Researcher: The target is an acyl-CoA hydrolase from Chrysiogenaceae, or possibly one domain of it: MSHRAESVDFIFPEDLNHHGTLFGGKIAKQMSKTASIVATRYAYSKILLVSINNFTFLSPVNLGDTFRIVARAIGTGRTSIEVRADGYTQDPLGGVEQRACFAYFTFVKLSQDNQPLPVEPFAGEETEELKLVREIKLLSRKLQDVEE

The starting binder is: GDKFEPFRFTFKFPDDDDDDGFFTFNVDVVFAKPEDDDDDDDEFEEIAEIFDEFFDEFFDALETSDNLDGLFDKLEKLFQKFLKELKKIKKRR

A model of the two together, with the target as the first chain:
């Protein structure tokens, strides 16, 4: 229960770019906010966003659609919480809901003095997606190290 | 690798325009773990504030950009600002 959060809103013109382009920046910000609620509740403390992995927009979001965000904790490191968020779009007048985006967020648990703190180890079953996210992070760091 | 790694973007343009995603990005910053959680409380607090500001500006850039070239320009400047702020902290210790 405390490992999950959901939000639902309508899509208005100002929620898309000023020109109605492919960038859903307000949507991405809301994805981050919903994910941060999960991390805050999990940590029972202040948190800091330190990583966004594989933020992917799969399809356009249409004016007038509802946009639903589901975020859930998927694992922990020593001081970090991994959260996956999915965004779904739907024409509220009978449309089929479609996944429009998803992303993985990493938050660090902080004390009131902004110092990293250990988190309770994730008690849920470690998912295949968490293993893949960790592999993506490792590969990304290895690629960065290959530069001369 | 040192304490802070630069963030990394990966954009995937829809090269065939069928069902591929519009774009994908990664932002990954590796913390330098404080040694034994000792006397660097003020330094880490400043680092945390810089991360908060960076992500706020990052999402604002995504929100306000009209095209990918404009977005890249904003993010490049933001990244340079971010690195400069971190280097100031390291120089002061």

Modeller: All structures and binding effects here are computed predictions, not experimental measurements.

Researcher: What does T24Q/V30D/F55H do to the binder?

Modeller: Predicted binding is reduced, and the variant has no reliable placement. In the starting design, binder T24 hydrogen-bonds to target T56, V30 rests against target R141, and helical F55 covers target L49, V50 and I52. Polar histidine may suit that hydrophobic patch poorly, but the mutations can't be judged separately. The start remains the incumbent.

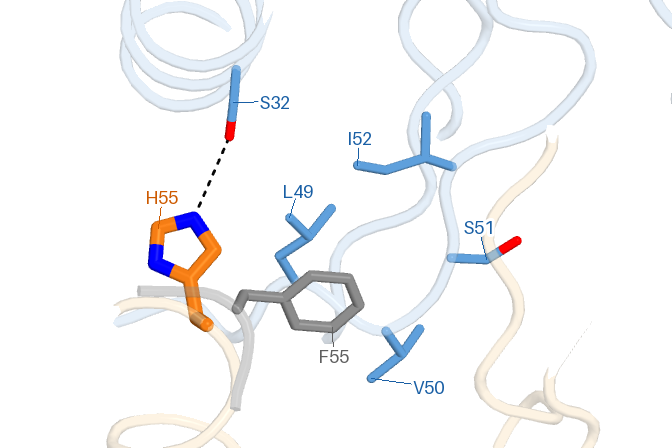
F55H beside target L49, V50 and I52, with the old side chain gray, the new one orange and target residues blue. Each close-up shows one of several predicted models, with close polar atoms joined by dashes; only those that persist from model to model count as bonds in the text.

Researcher: And F25Y/F31W/F55K/D66N?

Modeller: This also reduces predicted binding and leaves the docking uncertain. Binder F25 pairs its backbone with target F55, while F31 lies against target L48, V50 and V108. Larger rings could crowd these sites, and lysine at binder 55 would bring charge to a nonpolar surface.

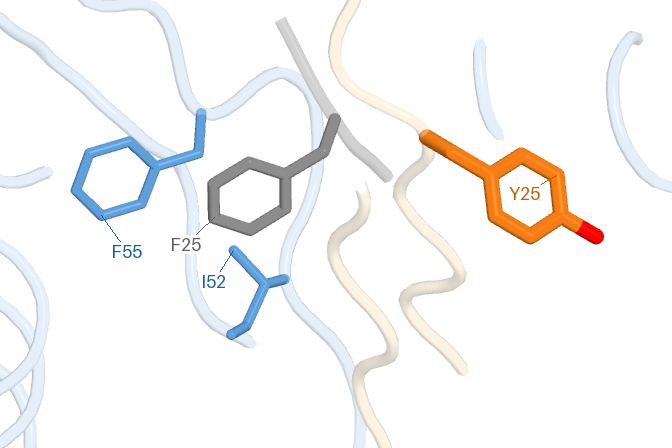
F25Y near target I52 and F55, with the variant overlaid on the earlier design's pose.

Researcher: How does K12D/D28N/A48V/F79K fare?

Modeller: Predicted binding is improved, making it the incumbent. Binder V48 keeps alanine's contacts with target L48 and N114 and adds L110, so it plausibly fills that space better. Binder N28 gives up a salt bridge to target R141 and only brushes S51, I52 and N53. Binder positions 12 and 79 make no lasting target contact.

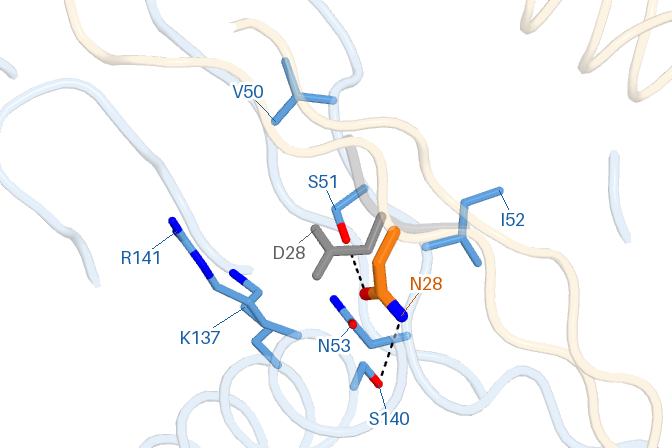
D28N with target S51, I52, N53 and R141.

Researcher: What about R8V/F25Y/F55L/N67Q?

Modeller: It reduces predicted binding, with no dependable pose. Valine cannot retain binder R8's salt bridge to target E147. Binder F25, which contacts target F55 and F57, again gains a hydroxyl. Leucine keeps binder 55 hydrophobic, though it may cover less than the ring.

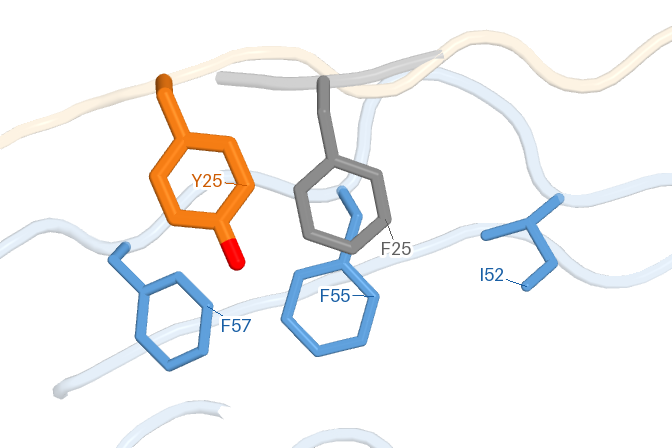
F25Y near target I52, F55 and F57, superimposed on the earlier design's pose.

Researcher: Take T24F/F44T/D66K.

Modeller: Predicted binding is reduced, and the arrangement is unresolved. The incumbent's T24 and D66 only graze the target, but its F44 sits against target P116. Aromatic rings pack well on proline, and a short threonine probably can't substitute.

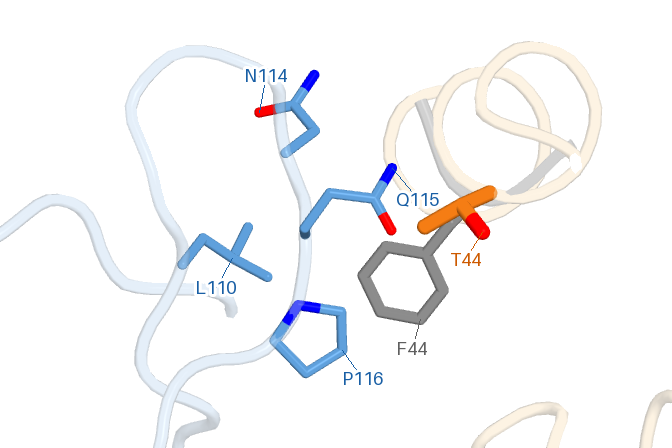
F44T beside target N114, Q115 and P116.

Researcher: What happens with E5Q/R8Y/V48L/D60I?

Modeller: The result is reduced predicted binding, without a trustworthy pose. Tyrosine removes the charge that pairs binder R8 with target E147, and leucine might overfill binder V48's site among target L48, L110 and N114. Binder D60, lightly touching target K29, also loses its complementary charge.

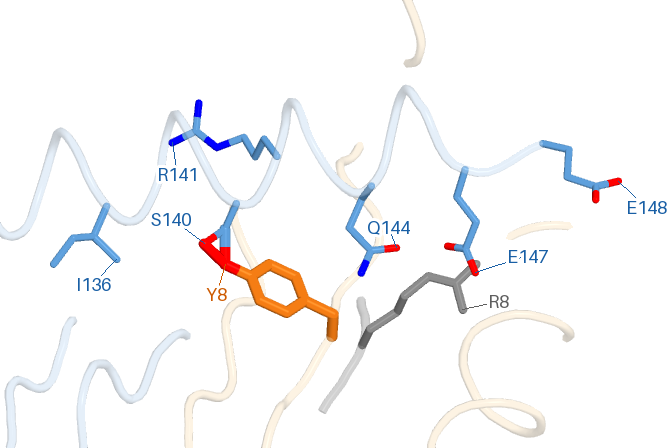
R8Y near target R141, Q144 and E147.

Researcher: And F44V/D60N/S65N?

Modeller: Predicted binding is again reduced, and the binder's placement is unclear. Valine is hydrophobic but may be too short to replace binder F44 against target P116. The variant also neutralizes binder D60 near target K29 and changes loop residue S65, whose link to target N17 is a backbone hydrogen bond.

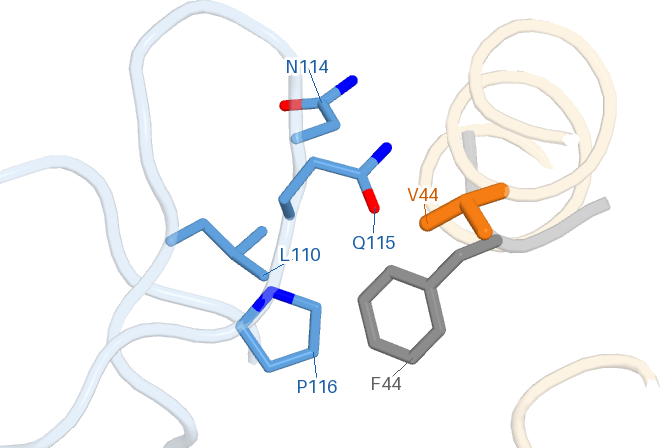
F44V next to target L110, Q115 and P116.

Researcher: What does R8D/F23R/E45K/L62Q give?

Modeller: Greatly reduced predicted binding, and no convincing pose. Binder F23 both pairs with the backbone of target F57 and lies against that residue, so arginine would put charge at a hydrophobic strand junction. That is a plausible cause, although the charge reversals at binder 8 and 45, near target E147 and N114 respectively, could contribute.

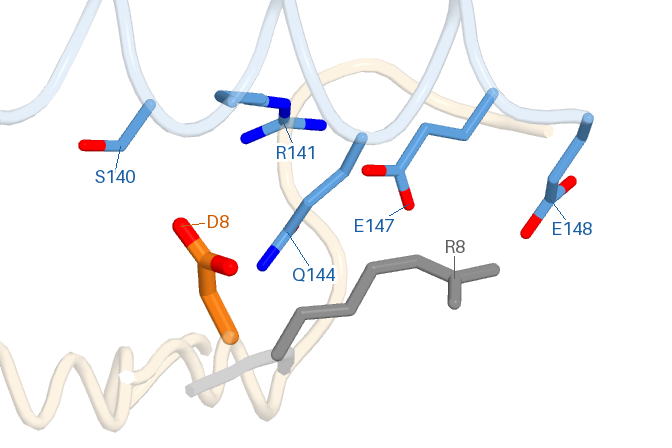
R8D near target R141, Q144 and E147, with the variant placed on the earlier design's pose.

Researcher: How about T24S/V29S/F55K?

Modeller: Predicted binding is sharply reduced, with the docking unsettled. Binder T24 and V29 have only faint contacts, but serine favors strands less than either. Lysine also replaces binder F55 over target L49, V50 and I52, so both the fold and the hydrophobic contact may suffer.

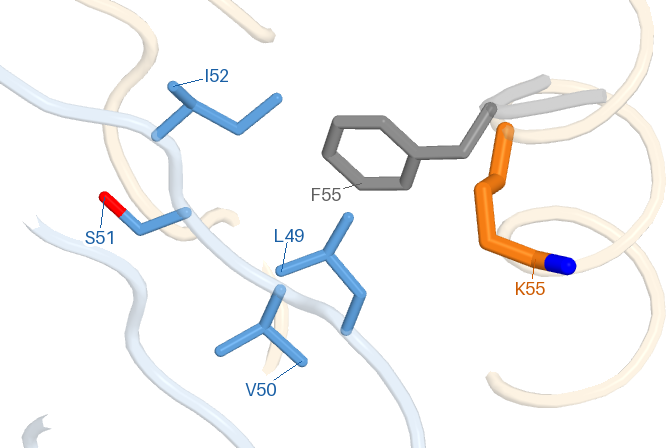
F55K facing target L49, V50 and I52.

Researcher: Consider V27H/F51M/F59E.

Modeller: It greatly reduces predicted binding and yields no reliable complex. Binder V27 pairs with target I52's backbone, and F51 contacts target L48 and V50. Binder F59 spans target A28, K29, S32, L49 and I52, where glutamate would meet a largely nonpolar surface despite the nearby lysine.

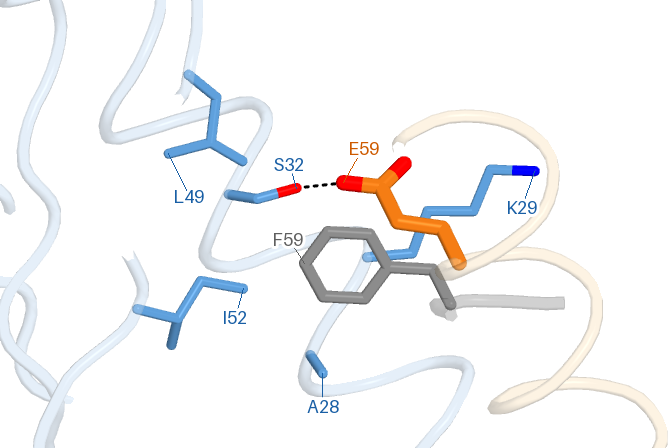
F59E among target A28, K29, S32, L49 and I52.

Researcher: What about F11V/P14Q/F51V?

Modeller: This improves predicted binding and becomes the incumbent. Binder V51 keeps target L48 but loses V50, while positions 11 and 14 stay off the interface. Elsewhere, binder F25 gains packing with target I52 and a backbone hydrogen bond with N54, and binder N28 bonds to target N53. The smaller residues may let the strands settle together.

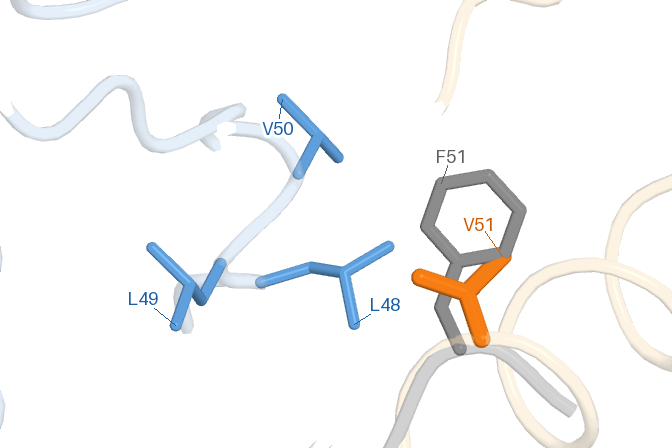
F51V beside target L48, L49 and V50.

Researcher: And F55Y/F59L/L62K?

Modeller: Predicted binding is greatly reduced, and no pose is credible. These mutations line one helix face, where binder F55 and F59 share target L49 and I52, and L62 skims target F23, G25 and A28. Burying a hydroxyl or a lysine there could be costly. Leucine's own effect can't be separated out.

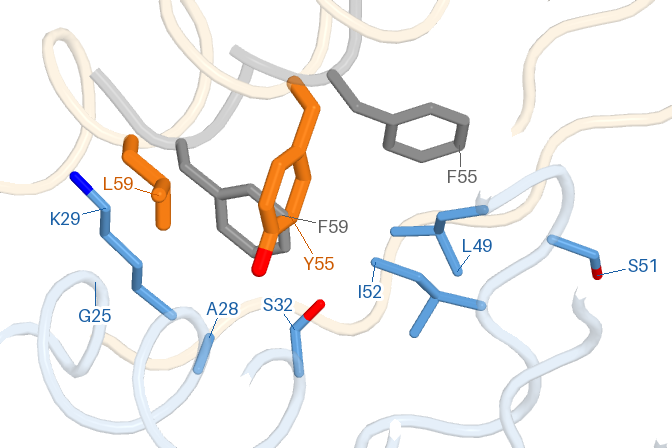
F59L and F55Y near target A28, L49 and I52, overlaid on the earlier design's pose.

Researcher: What comes of R8D/F25L/N67D?

Modeller: Predicted binding is essentially unchanged, so the incumbent stays. Binder L25 keeps its backbone bond to target F55 but loses the N54 bond and the ring's packing. In possible compensation, D8 removes a positive charge close to target R141, and binder D66 gains a hydrogen bond to target H18.

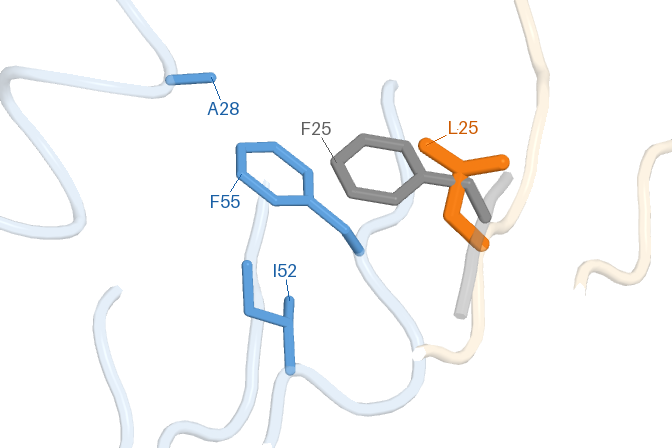
F25L with target A28, I52 and F55.

Researcher: How does R8Q/F59Y/D66A/L68K compare?

Modeller: It reduces predicted binding. New hydrogen bonds link binder Q8 to target S140's backbone and binder Y59 to target S32. However, Y59 loses target L49, A66 loses H18, and K68 abandons leucine's contact with target F23. The lost packing seems to outweigh the polar gains.

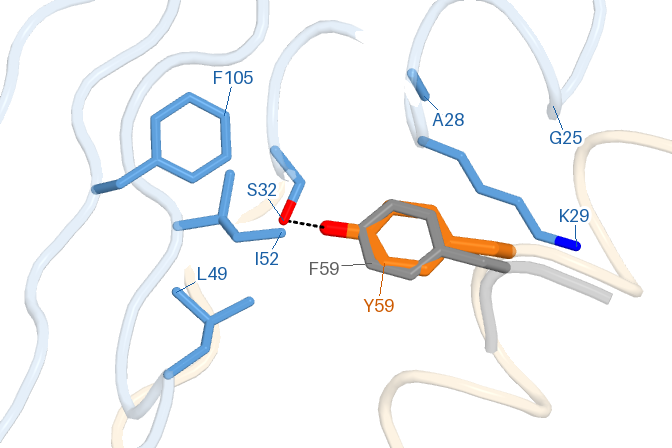
F59Y near target K29, S32, L49 and I52.

Researcher: And R8L/F44R/F55H/L71A?

Modeller: Predicted binding is reduced, and the binder shifts. Its H55 retains target L49 but loses V50 and I52, while its R44 hydrogen-bonds to target Q115 but leaves N114 and P116. Binder L8 moves to target Q144, and A71 still meets target F23. Losing the two phenylalanines is a likely explanation.

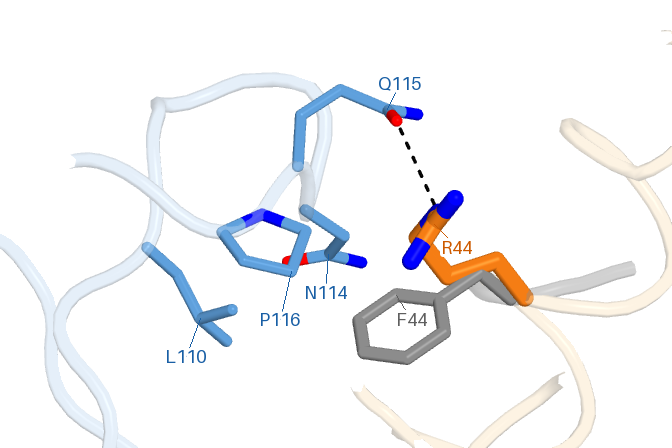
F44R alongside target N114, Q115 and P116.

Researcher: What does D15G/E45A/F59L do?

Modeller: Predicted binding is improved, and this variant is the new incumbent. Binder L59 keeps target A28, K29 and S32 but loses L49 and I52. Binder A45 only brushes the target loop around N114, G15 makes no stable contact, and binder D52 gains target L48. These contacts don't explain the improvement, but leucine at 59 is evidently tolerated.

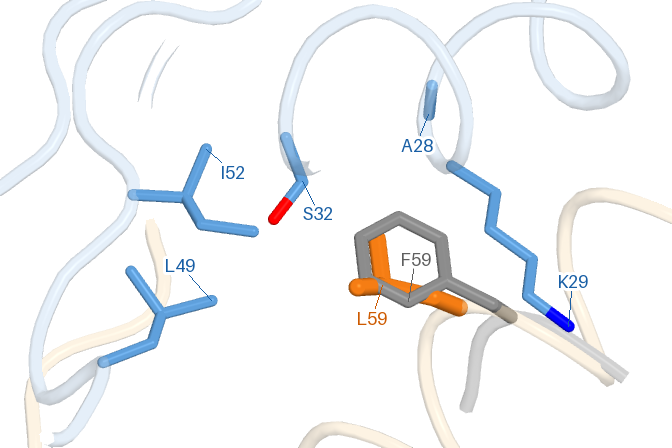
F59L by target A28, K29 and S32.

Researcher: What about R8L/T10S/L68F/D73K?

Modeller: It improves predicted binding and takes over as incumbent. Binder L8 trades a salt bridge with target D145 for packing along K137, S140 and R141, and binder F7 also gains R141. The nonpolar stems of lysine and arginine may suit leucine, though R8L appeared in a reduced variant too. Binder F68 retains target F23, S10 loses target Q144, and K73 is off the interface.

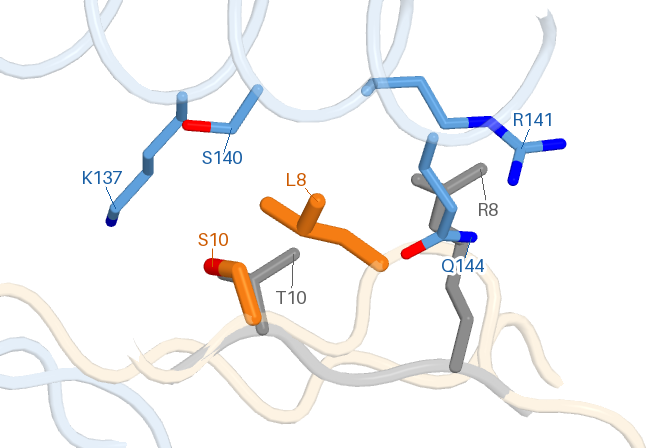
R8L and T10S near target K137, S140, R141 and Q144, with the old binder laid onto the new pose.

Researcher: And F25I/A45T/F55I?

Modeller: Predicted binding is greatly reduced, so the incumbent stands. Binder I25 preserves the backbone pairing but loses packing on target I52 and F55, and binder I55 keeps only target L49. Binder T45 hydrogen-bonds to target D113's backbone and Q115, apparently without compensating. Hydrophobicity alone seems insufficient: both isoleucines fall short of target I52.

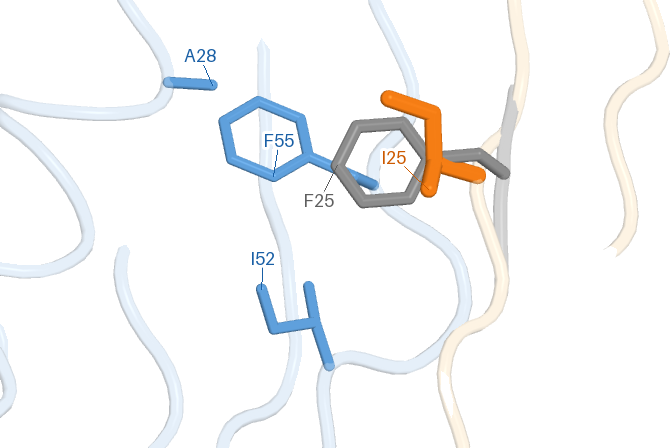
F25I near target A28, I52 and F55.

Researcher: Which design is best overall, and what does this target want?

Modeller: The incumbent carrying K12D/D28N/A48V/F79K, F11V/P14Q/F51V, D15G/E45A/F59L and R8L/T10S/L68F/D73K is best, with a confidently modelled interface and greatly improved predicted binding over the start: GDKFEPFLFSVDFQGDDDDDGFFTFNVNVVFAKPEDDDDDDDEFAEIVEIVDEFFDEFLDALETSDNFDGLFKKLEKLKQKFLKELKKIKKRR

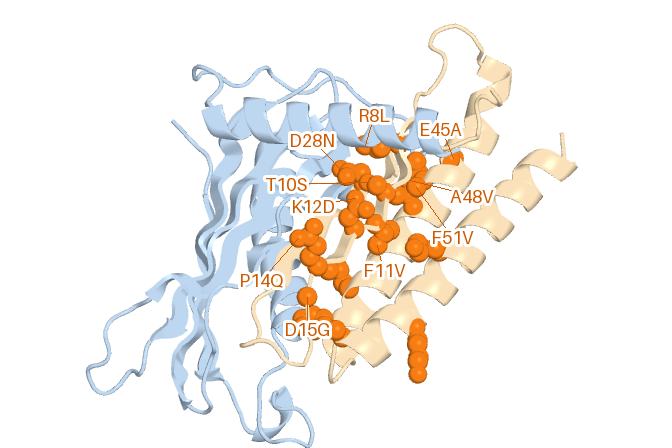
The final complex, with the target pale blue, the binder pale orange and side chains that differ from the start as orange spheres.

Modeller: The predictions favor a binder strand, residues 23 to 29, paired backbone to backbone with target V50 to F57. It carries phenylalanines at 23 and 25, with N26 and N28 hydrogen-bonding to target N53. Leucine at 25 is tolerated in one combination, whereas tyrosine and isoleucine appear only with reduced predicted binding.

On the neighboring binder helix, they favor F55 over target L49, V50 and I52, and F44 against target P116. Every variant replacing either has reduced predicted binding. Compact valines at binder 48 and 51 suit target L48, leucine or phenylalanine fits at 59, and acidic D60 and E63 complement target K29. At the edges, binder F68 and L71 meet target F23, while binder F7 and L8 lie along target R141.

The predictions argue against putting charged or polar groups on the hydrophobic patches, or trading packing there for hydrogen bonds elsewhere. Since mutations always come in groups, each single-residue preference remains an inference.